# Interface mutations in a minibinder against ribosomal protein uL30

The target was large ribosomal subunit protein uL30 from *Sulfurisphaera tokodaii*.

Target sequence: MTRLLGIIRIRGYAGTPWYIQDTLKMLRLPRRFNAMVYEDSSSIRGMLKIAEPYITWGELNEEGLKLLLTRLHTKIGNLKITDDILKSQLKIESYNLFVKKIMDGEIKLHKLDDYFKLPIRLHPPSGGFKGKINRPFSVKGEFGYRGEKINELIKRMV

Starting binder sequence: PGHMSKKEQKAEIARLAKLIIKNLLALADYRAVLSRMIAAGDKSGKMQRKMKQTRRKIARTRKRIERLIEALEEFGPDPDLPSLRAKINQ

Predicted structure:
Amino acid sequence: MTRLLGIIRIRGYAGTPWYIQDTLKMLRLPRRFNAMVYEDSSSIRGMLKIAEPYITWGELNEEGLKLLLTRLHTKIGNLKITDDILKSQLKIESYNLFVKKIMDGEIKLHKLDDYFKLPIRLHPPSGGFKGKINRPFSVKGEFGYRGEKINELIKRMV
Amino acid sequence: PGHMSKKEQKAEIARLAKLIIKNLLALADYRAVLSRMIAAGDKSGKMQRKMKQTRRKIARTRKRIERLIEALEEFGPDPDLPSLRAKINQ
């Protein structure tokens, strides 16, 4: 069972060192409040380490994934996901099955850019950030690893 | 060659930048491996030799990145390189 990471860019392009910006482009996070979902791997963790001051991430649960999917739109037509779209375009019988297959690693959301617009674009968090954006989450800031708390942040950004 | 074309300069800068990122990823991986070995607390001679080898790989990778940075600086000042040097010397 592969753990899913939800990854959100929280600082913009201005003043971003080129080696961090290039790494963020590799993660498909070219703009502030872009979000991506990746399976936990050494390659992904390496990129997170390099880009850490500009992103926050953690383990995505089913609720967090569902919240992100409310912001996911079809590439053609800009439509929200429905059972009909999943059946017709991906041959997936239902929304709940789609969610389960992503959580189980059978479907890799980042590979579905022929069907959906990626990265996912989130709103700024309602109520604003609770800590300083230029300090780590571990010391009451916002950037870096936040574990399952990523799901709480996602709830405020959809 | 004292007269590289603009096209040649761009290509070399891009090549160096890609190598720097490749080696930054390798450095992050070696540091993660060493951190796990330290956390394991195994004091055996076999583990100590593996940790020494990993520390040597970290040192070599840091030196390689520094040489790449020096090569990149031949094309002019780069305001992002001080923060990059700080990152590799952590």

Binding was never measured; all structures and effects described here are computed predictions.

## Helices 1 and 3 around target Trp18, Tyr19 and Ile50

Round 1 mutated binder Ile21 to Glu in helix 1, and the predicted effect was strongly negative. Ile21 had rested against target Trp18 and Asp22, whereas the mutant could not be placed reliably. A carboxylate here probably sacrificed nonpolar packing and repelled Asp22. The starting design remained the parent.

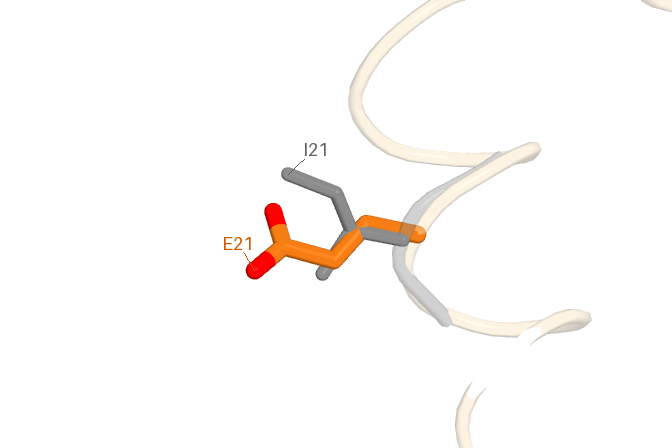
Ile21 to Glu, with the old binder laid onto the new pose: old side chain gray, new orange, and no target residue (otherwise blue) near enough to draw. Here and below, any dashes link polar atoms that lie close in one sampled model; some don't hold up in repeat predictions, and the text doesn't count them.

In round 2, binder Ala17 to Arg in helix 1 came out far ahead in the prediction and became the parent. Both residues contacted target Trp18. The long arginine side chain may have covered more of the indole ring, possibly adding a cation–π interaction.

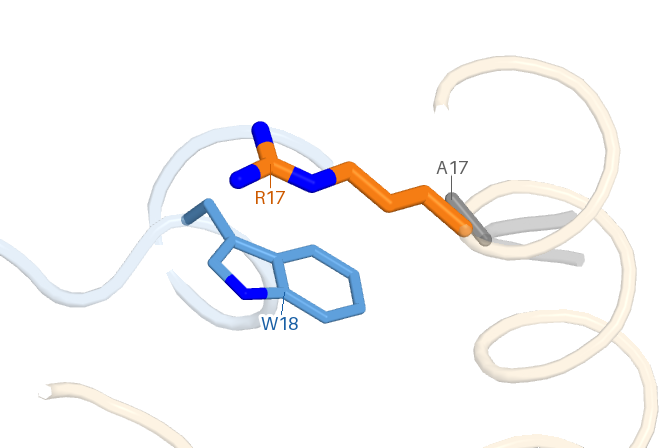
Ala17 to Arg beside target Trp18.

Round 3 combined binder Arg17 to Phe with Leu84 to Val in helix 3, a pair heavily disfavored by the calculation and dropped. In the parent, both positions touched target Trp18, and Leu84 also met Tyr19. No dependable binding mode remained. Either the rigid ring or the shorter valine could have disturbed this aromatic patch.

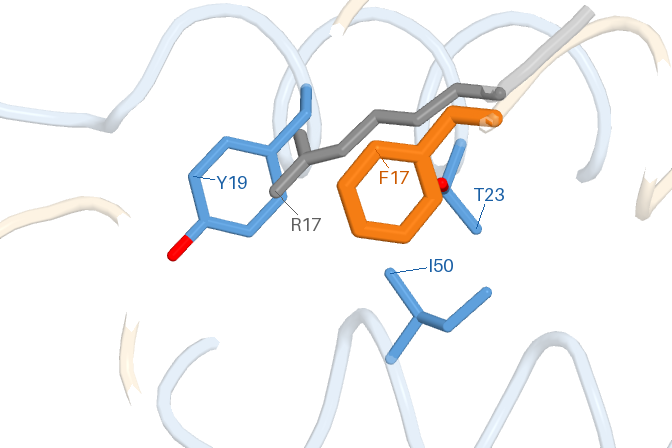
Arg17 to Phe, with the old binder laid onto the new pose, near target Tyr19, Thr23 and Ile50.

Binder Ala59 to Lys and Lys87 to Phe, in round 4, left the prediction essentially unchanged, and the parent was retained. Position 59, in helix 2, made no lasting target contact in either form. In helix 3, Phe87 lay against target Lys49 and Ile50, giving up the lysine's contact with Tyr19 and its hydrogen bond to the Lys49 backbone. The new packing may have offset those losses.

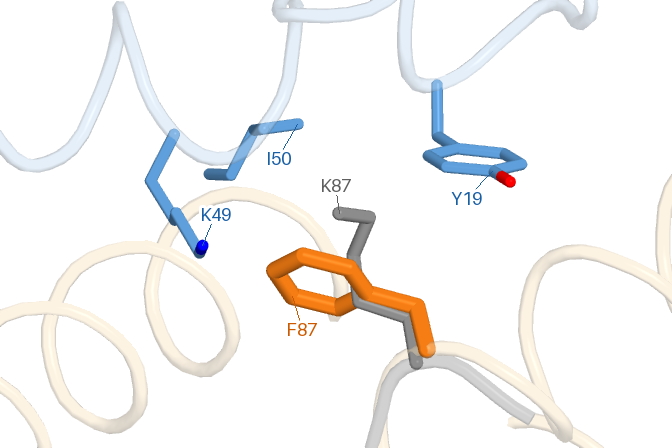
Lys87 to Phe with target Tyr19, Lys49 and Ile50.

Round 5 tested binder Arg17 to Leu alone, which was predicted to destabilize the complex severely and was discarded. Without arginine against target Trp18, the binder had no well-defined placement. Hydrophobicity alone therefore seemed insufficient at position 17.

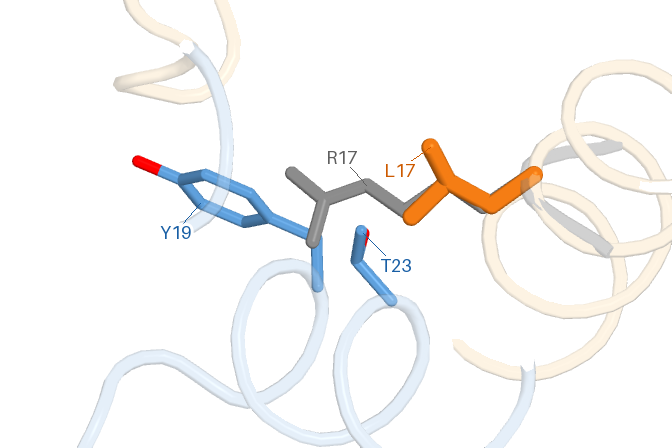
Arg17 to Leu, with the old binder laid onto the new pose, near target Tyr19 and Thr23.

## Helix 1 along target Ser42 to Ile50

In round 6, binder Leu25 to Ile came out level with the parent and was not kept. Both isomers sat against target Gly46, Met47 and Ile50, suggesting that this nonpolar surface accepted either shape. Elsewhere, binder Ala28 reached target Lys49, while binder Lys87 lost its hydrogen bond to that residue's backbone.

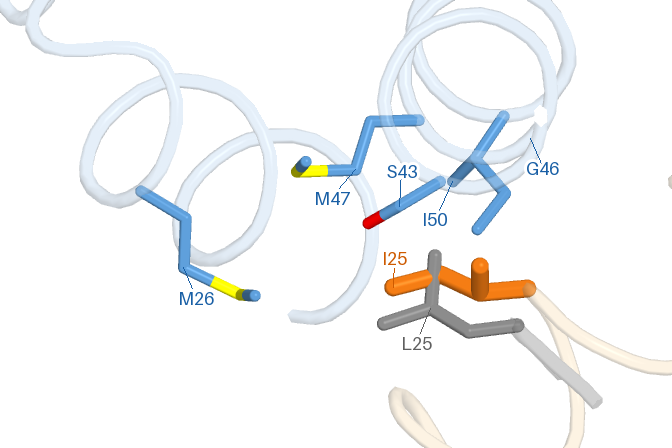
Leu25 to Ile among target Met26, Ser43, Gly46, Met47 and Ile50.

The predicted effect of binder Ala32 to Val, in round 7, was neutral, so the parent stood. Alanine had made no consistent contact, whereas valine reached target Ser42, Arg45 and Lys49. Meanwhile, binder Leu25 left target Gly46, Met47 and Ile50 for Met26, so packing appeared to have been redistributed with little net benefit.

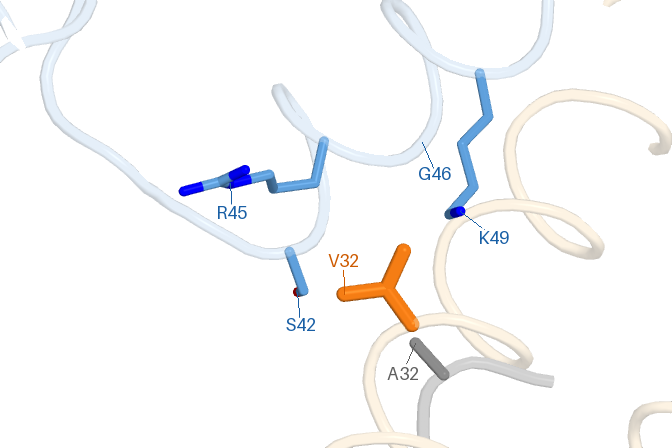
Ala32 to Val with target Ser42, Arg45, Gly46 and Lys49.

## The Trp18 rim and the Met47–Ile50 surface

Round 8 changed binder Asp80 to Leu in helix 3; it fell far behind in the prediction and was set aside. Asp80 had contacted target Pro17 and Trp18 and hydrogen-bonded to the Trp18 backbone. A leucine side chain cannot form that bond, which may explain why the mutant's position on the target was uncertain.

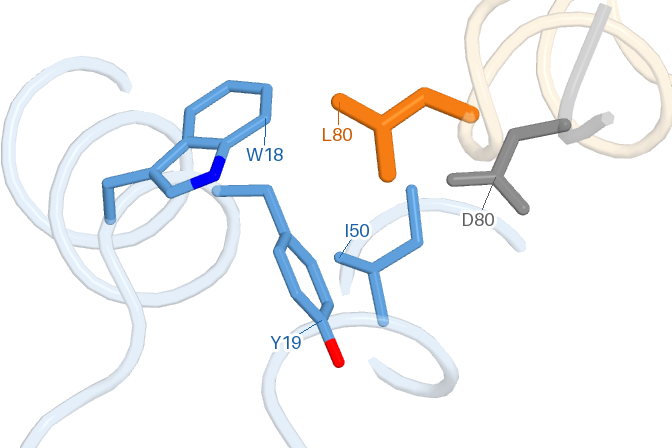
Asp80 to Leu, with the old binder laid onto the new pose, near target Trp18, Tyr19 and Ile50.

Round 9 paired binder Ile20 to Leu with Leu25 to Val, both in helix 1. The calculation strongly disfavored the pair, and the parent stayed. Leu20 still met target Trp18, and Val25 still met Gly46, Met47 and Ile50, so the local contacts did not explain the result. Binder Ser83 and Lys87 lost their hydrogen bonds to target Tyr19 and Lys49, perhaps reflecting a shift of helix 3, but neither mutation could be singled out.

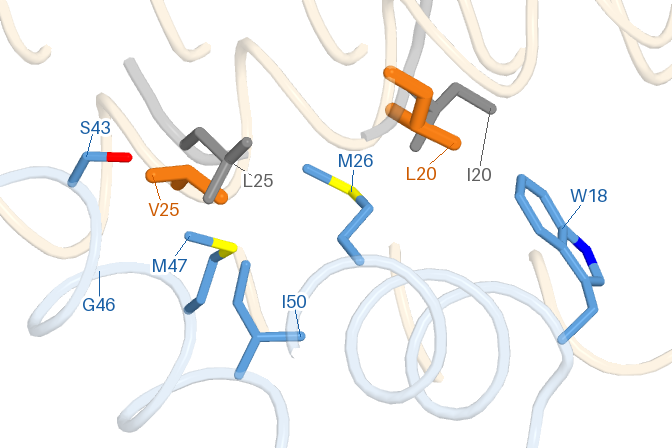
Leu25 to Val and Ile20 to Leu with target Trp18, Met26, Gly46, Met47 and Ile50.

In round 10, binder Leu25 to Ile together with Lys87 to Phe was predicted to stabilize the complex slightly, and both were carried forward. Ile25 kept the leucine's contacts and added target Met26 and Ser43. Phe87 again exchanged a hydrogen bond for packing against target Lys49, and binder Asp29 reached target Ser42. Both mutations had appeared in neutral variants, so the small gain may have depended on their combination.

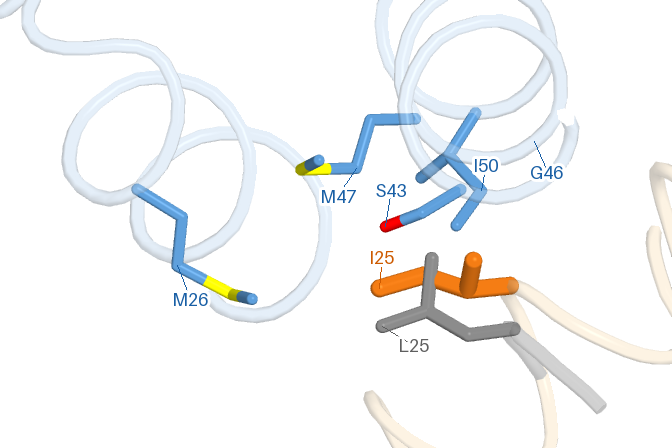
Leu25 to Ile with target Met26, Ser43, Gly46, Met47 and Ile50.

## Helix 1 from target Trp18 to Arg45

Round 11 introduced binder Arg17 to Met and Ala28 to Asn, with a slightly negative predicted effect; neither was kept. Met17 preserved the contact with target Trp18. Where Ala28 had touched target Gly46, Asn28 hydrogen-bonded to its backbone and met Lys49, while binder Ile25 lost target Met26 and Ile50. Although the mutations were not separated, the mild loss suggested that a long, unbranched side chain suited position 17 better than leucine.

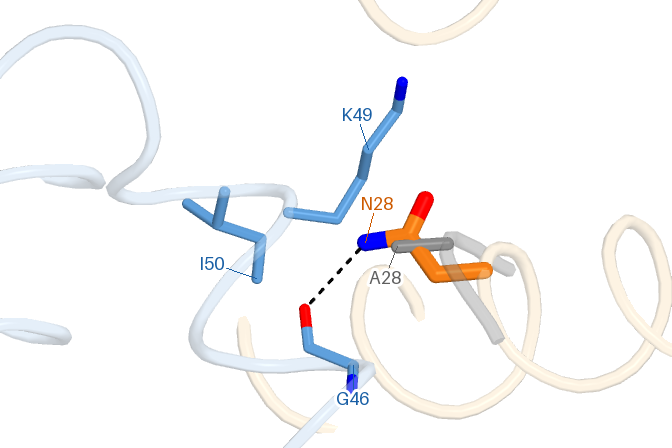
Ala28 to Asn beside target Gly46, Lys49 and Ile50.

Binder Ile21 to His and Phe87 to Glu, in round 12, were together neither favored nor disfavored, leaving the parent in place. His21 lost target Trp18 but kept Tyr19 and Asp22 and hydrogen-bonded to Thr23. Glu87 only grazed target Lys49 and Ile50, and binder Ile25 lost much of its packing. New hydrogen bonds, including those from binder Asp29 to target Ser42 and Ser43, may have compensated.

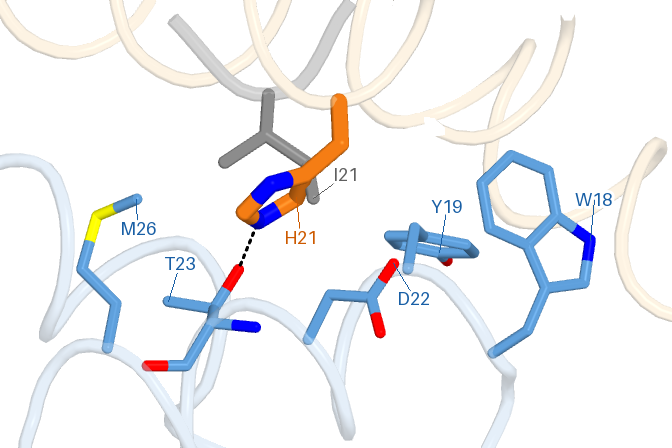
Ile21 to His among target Trp18, Tyr19, Asp22, Thr23 and Met26.

Round 13 combined binder Ile21 to Val with Ala32 to Val, and the variant edged ahead in the prediction to become the parent. Val21 retained target Tyr19 but lost Trp18 and Asp22, while Val32 merely brushed Arg45. The backbone of binder Leu84 gained a hydrogen bond to target Tyr19, although binder Arg36 approached the like-charged target Arg3. These mixed changes gave no clear reason for the gain.

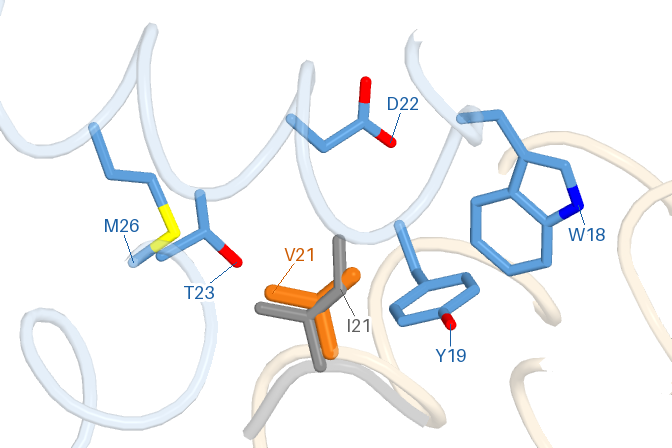
Ile21 to Val among target Trp18, Tyr19, Asp22, Thr23 and Met26.

In round 14, the calculation slightly favored binder Arg36 to Asp, which was adopted. Arg36 had lain near target Arg3 and Arg45, whereas Asp36 formed a salt bridge with Arg45, plausibly turning repulsion into attraction. Binder Asp29 lost its own salt bridge to Arg45, which may have limited the benefit.

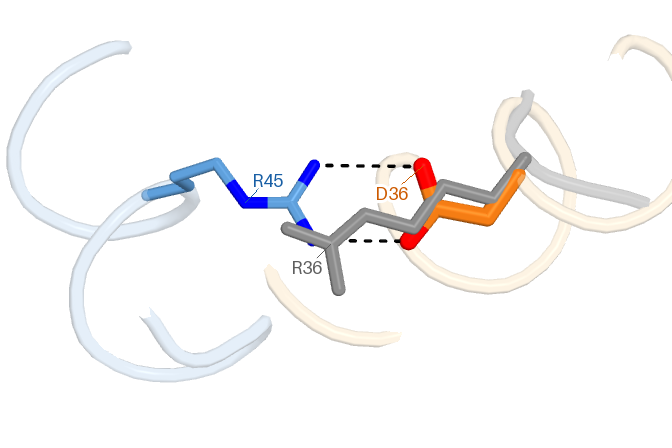
Arg36 to Asp, with the old binder laid onto the new pose, beside target Arg45.

## The whole interface

The round 14 variant was the best overall, coming out far ahead of the start with a confidently predicted interface. It carried Ala17 to Arg, Ile21 to Val, Leu25 to Ile, Ala32 to Val, Arg36 to Asp and Lys87 to Phe.

Final binder sequence: PGHMSKKEQKAEIARLRKLIVKNLIALADYRVVLSDMIAAGDKSGKMQRKMKQTRRKIARTRKRIERLIEALEEFGPDPDLPSLRAFINQ

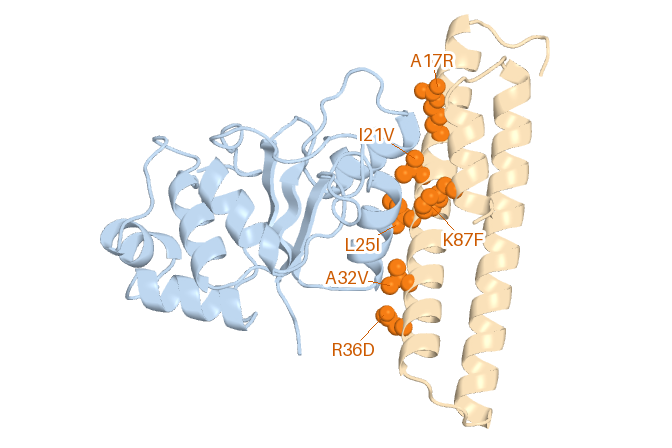
The final complex, with the target pale blue, the binder pale orange and side chains that differ from the start as orange spheres.

The predictions favored a binder that enclosed target Trp18 and Tyr19. Nonpolar binder residues at positions 20, 21, 24, 72 and 84 supplied packing, while Asp78, Asp80 and Ser83 supplied hydrogen bonds. Position 17 gave the largest gain and appeared to need a long, flexible side chain, with arginine the best of those tried.

Along the target helix from Ser42 to Ile50, the calculation favored binder Ile25 near target Met47 in combination with binder Phe87 against target Lys49 and Ile50. The best design also kept a small Ala28 against target Gly46, and an acidic residue at binder position 36 was slightly preferred to arginine opposite target Arg45.

The predictions argued against glutamate at binder position 21 and leucine at 17 or 80, and against the pairs Phe17 with Val84 and Leu20 with Val25. Greater hydrophobicity was no dependable substitute for a polar residue that already fitted the Trp18 patch.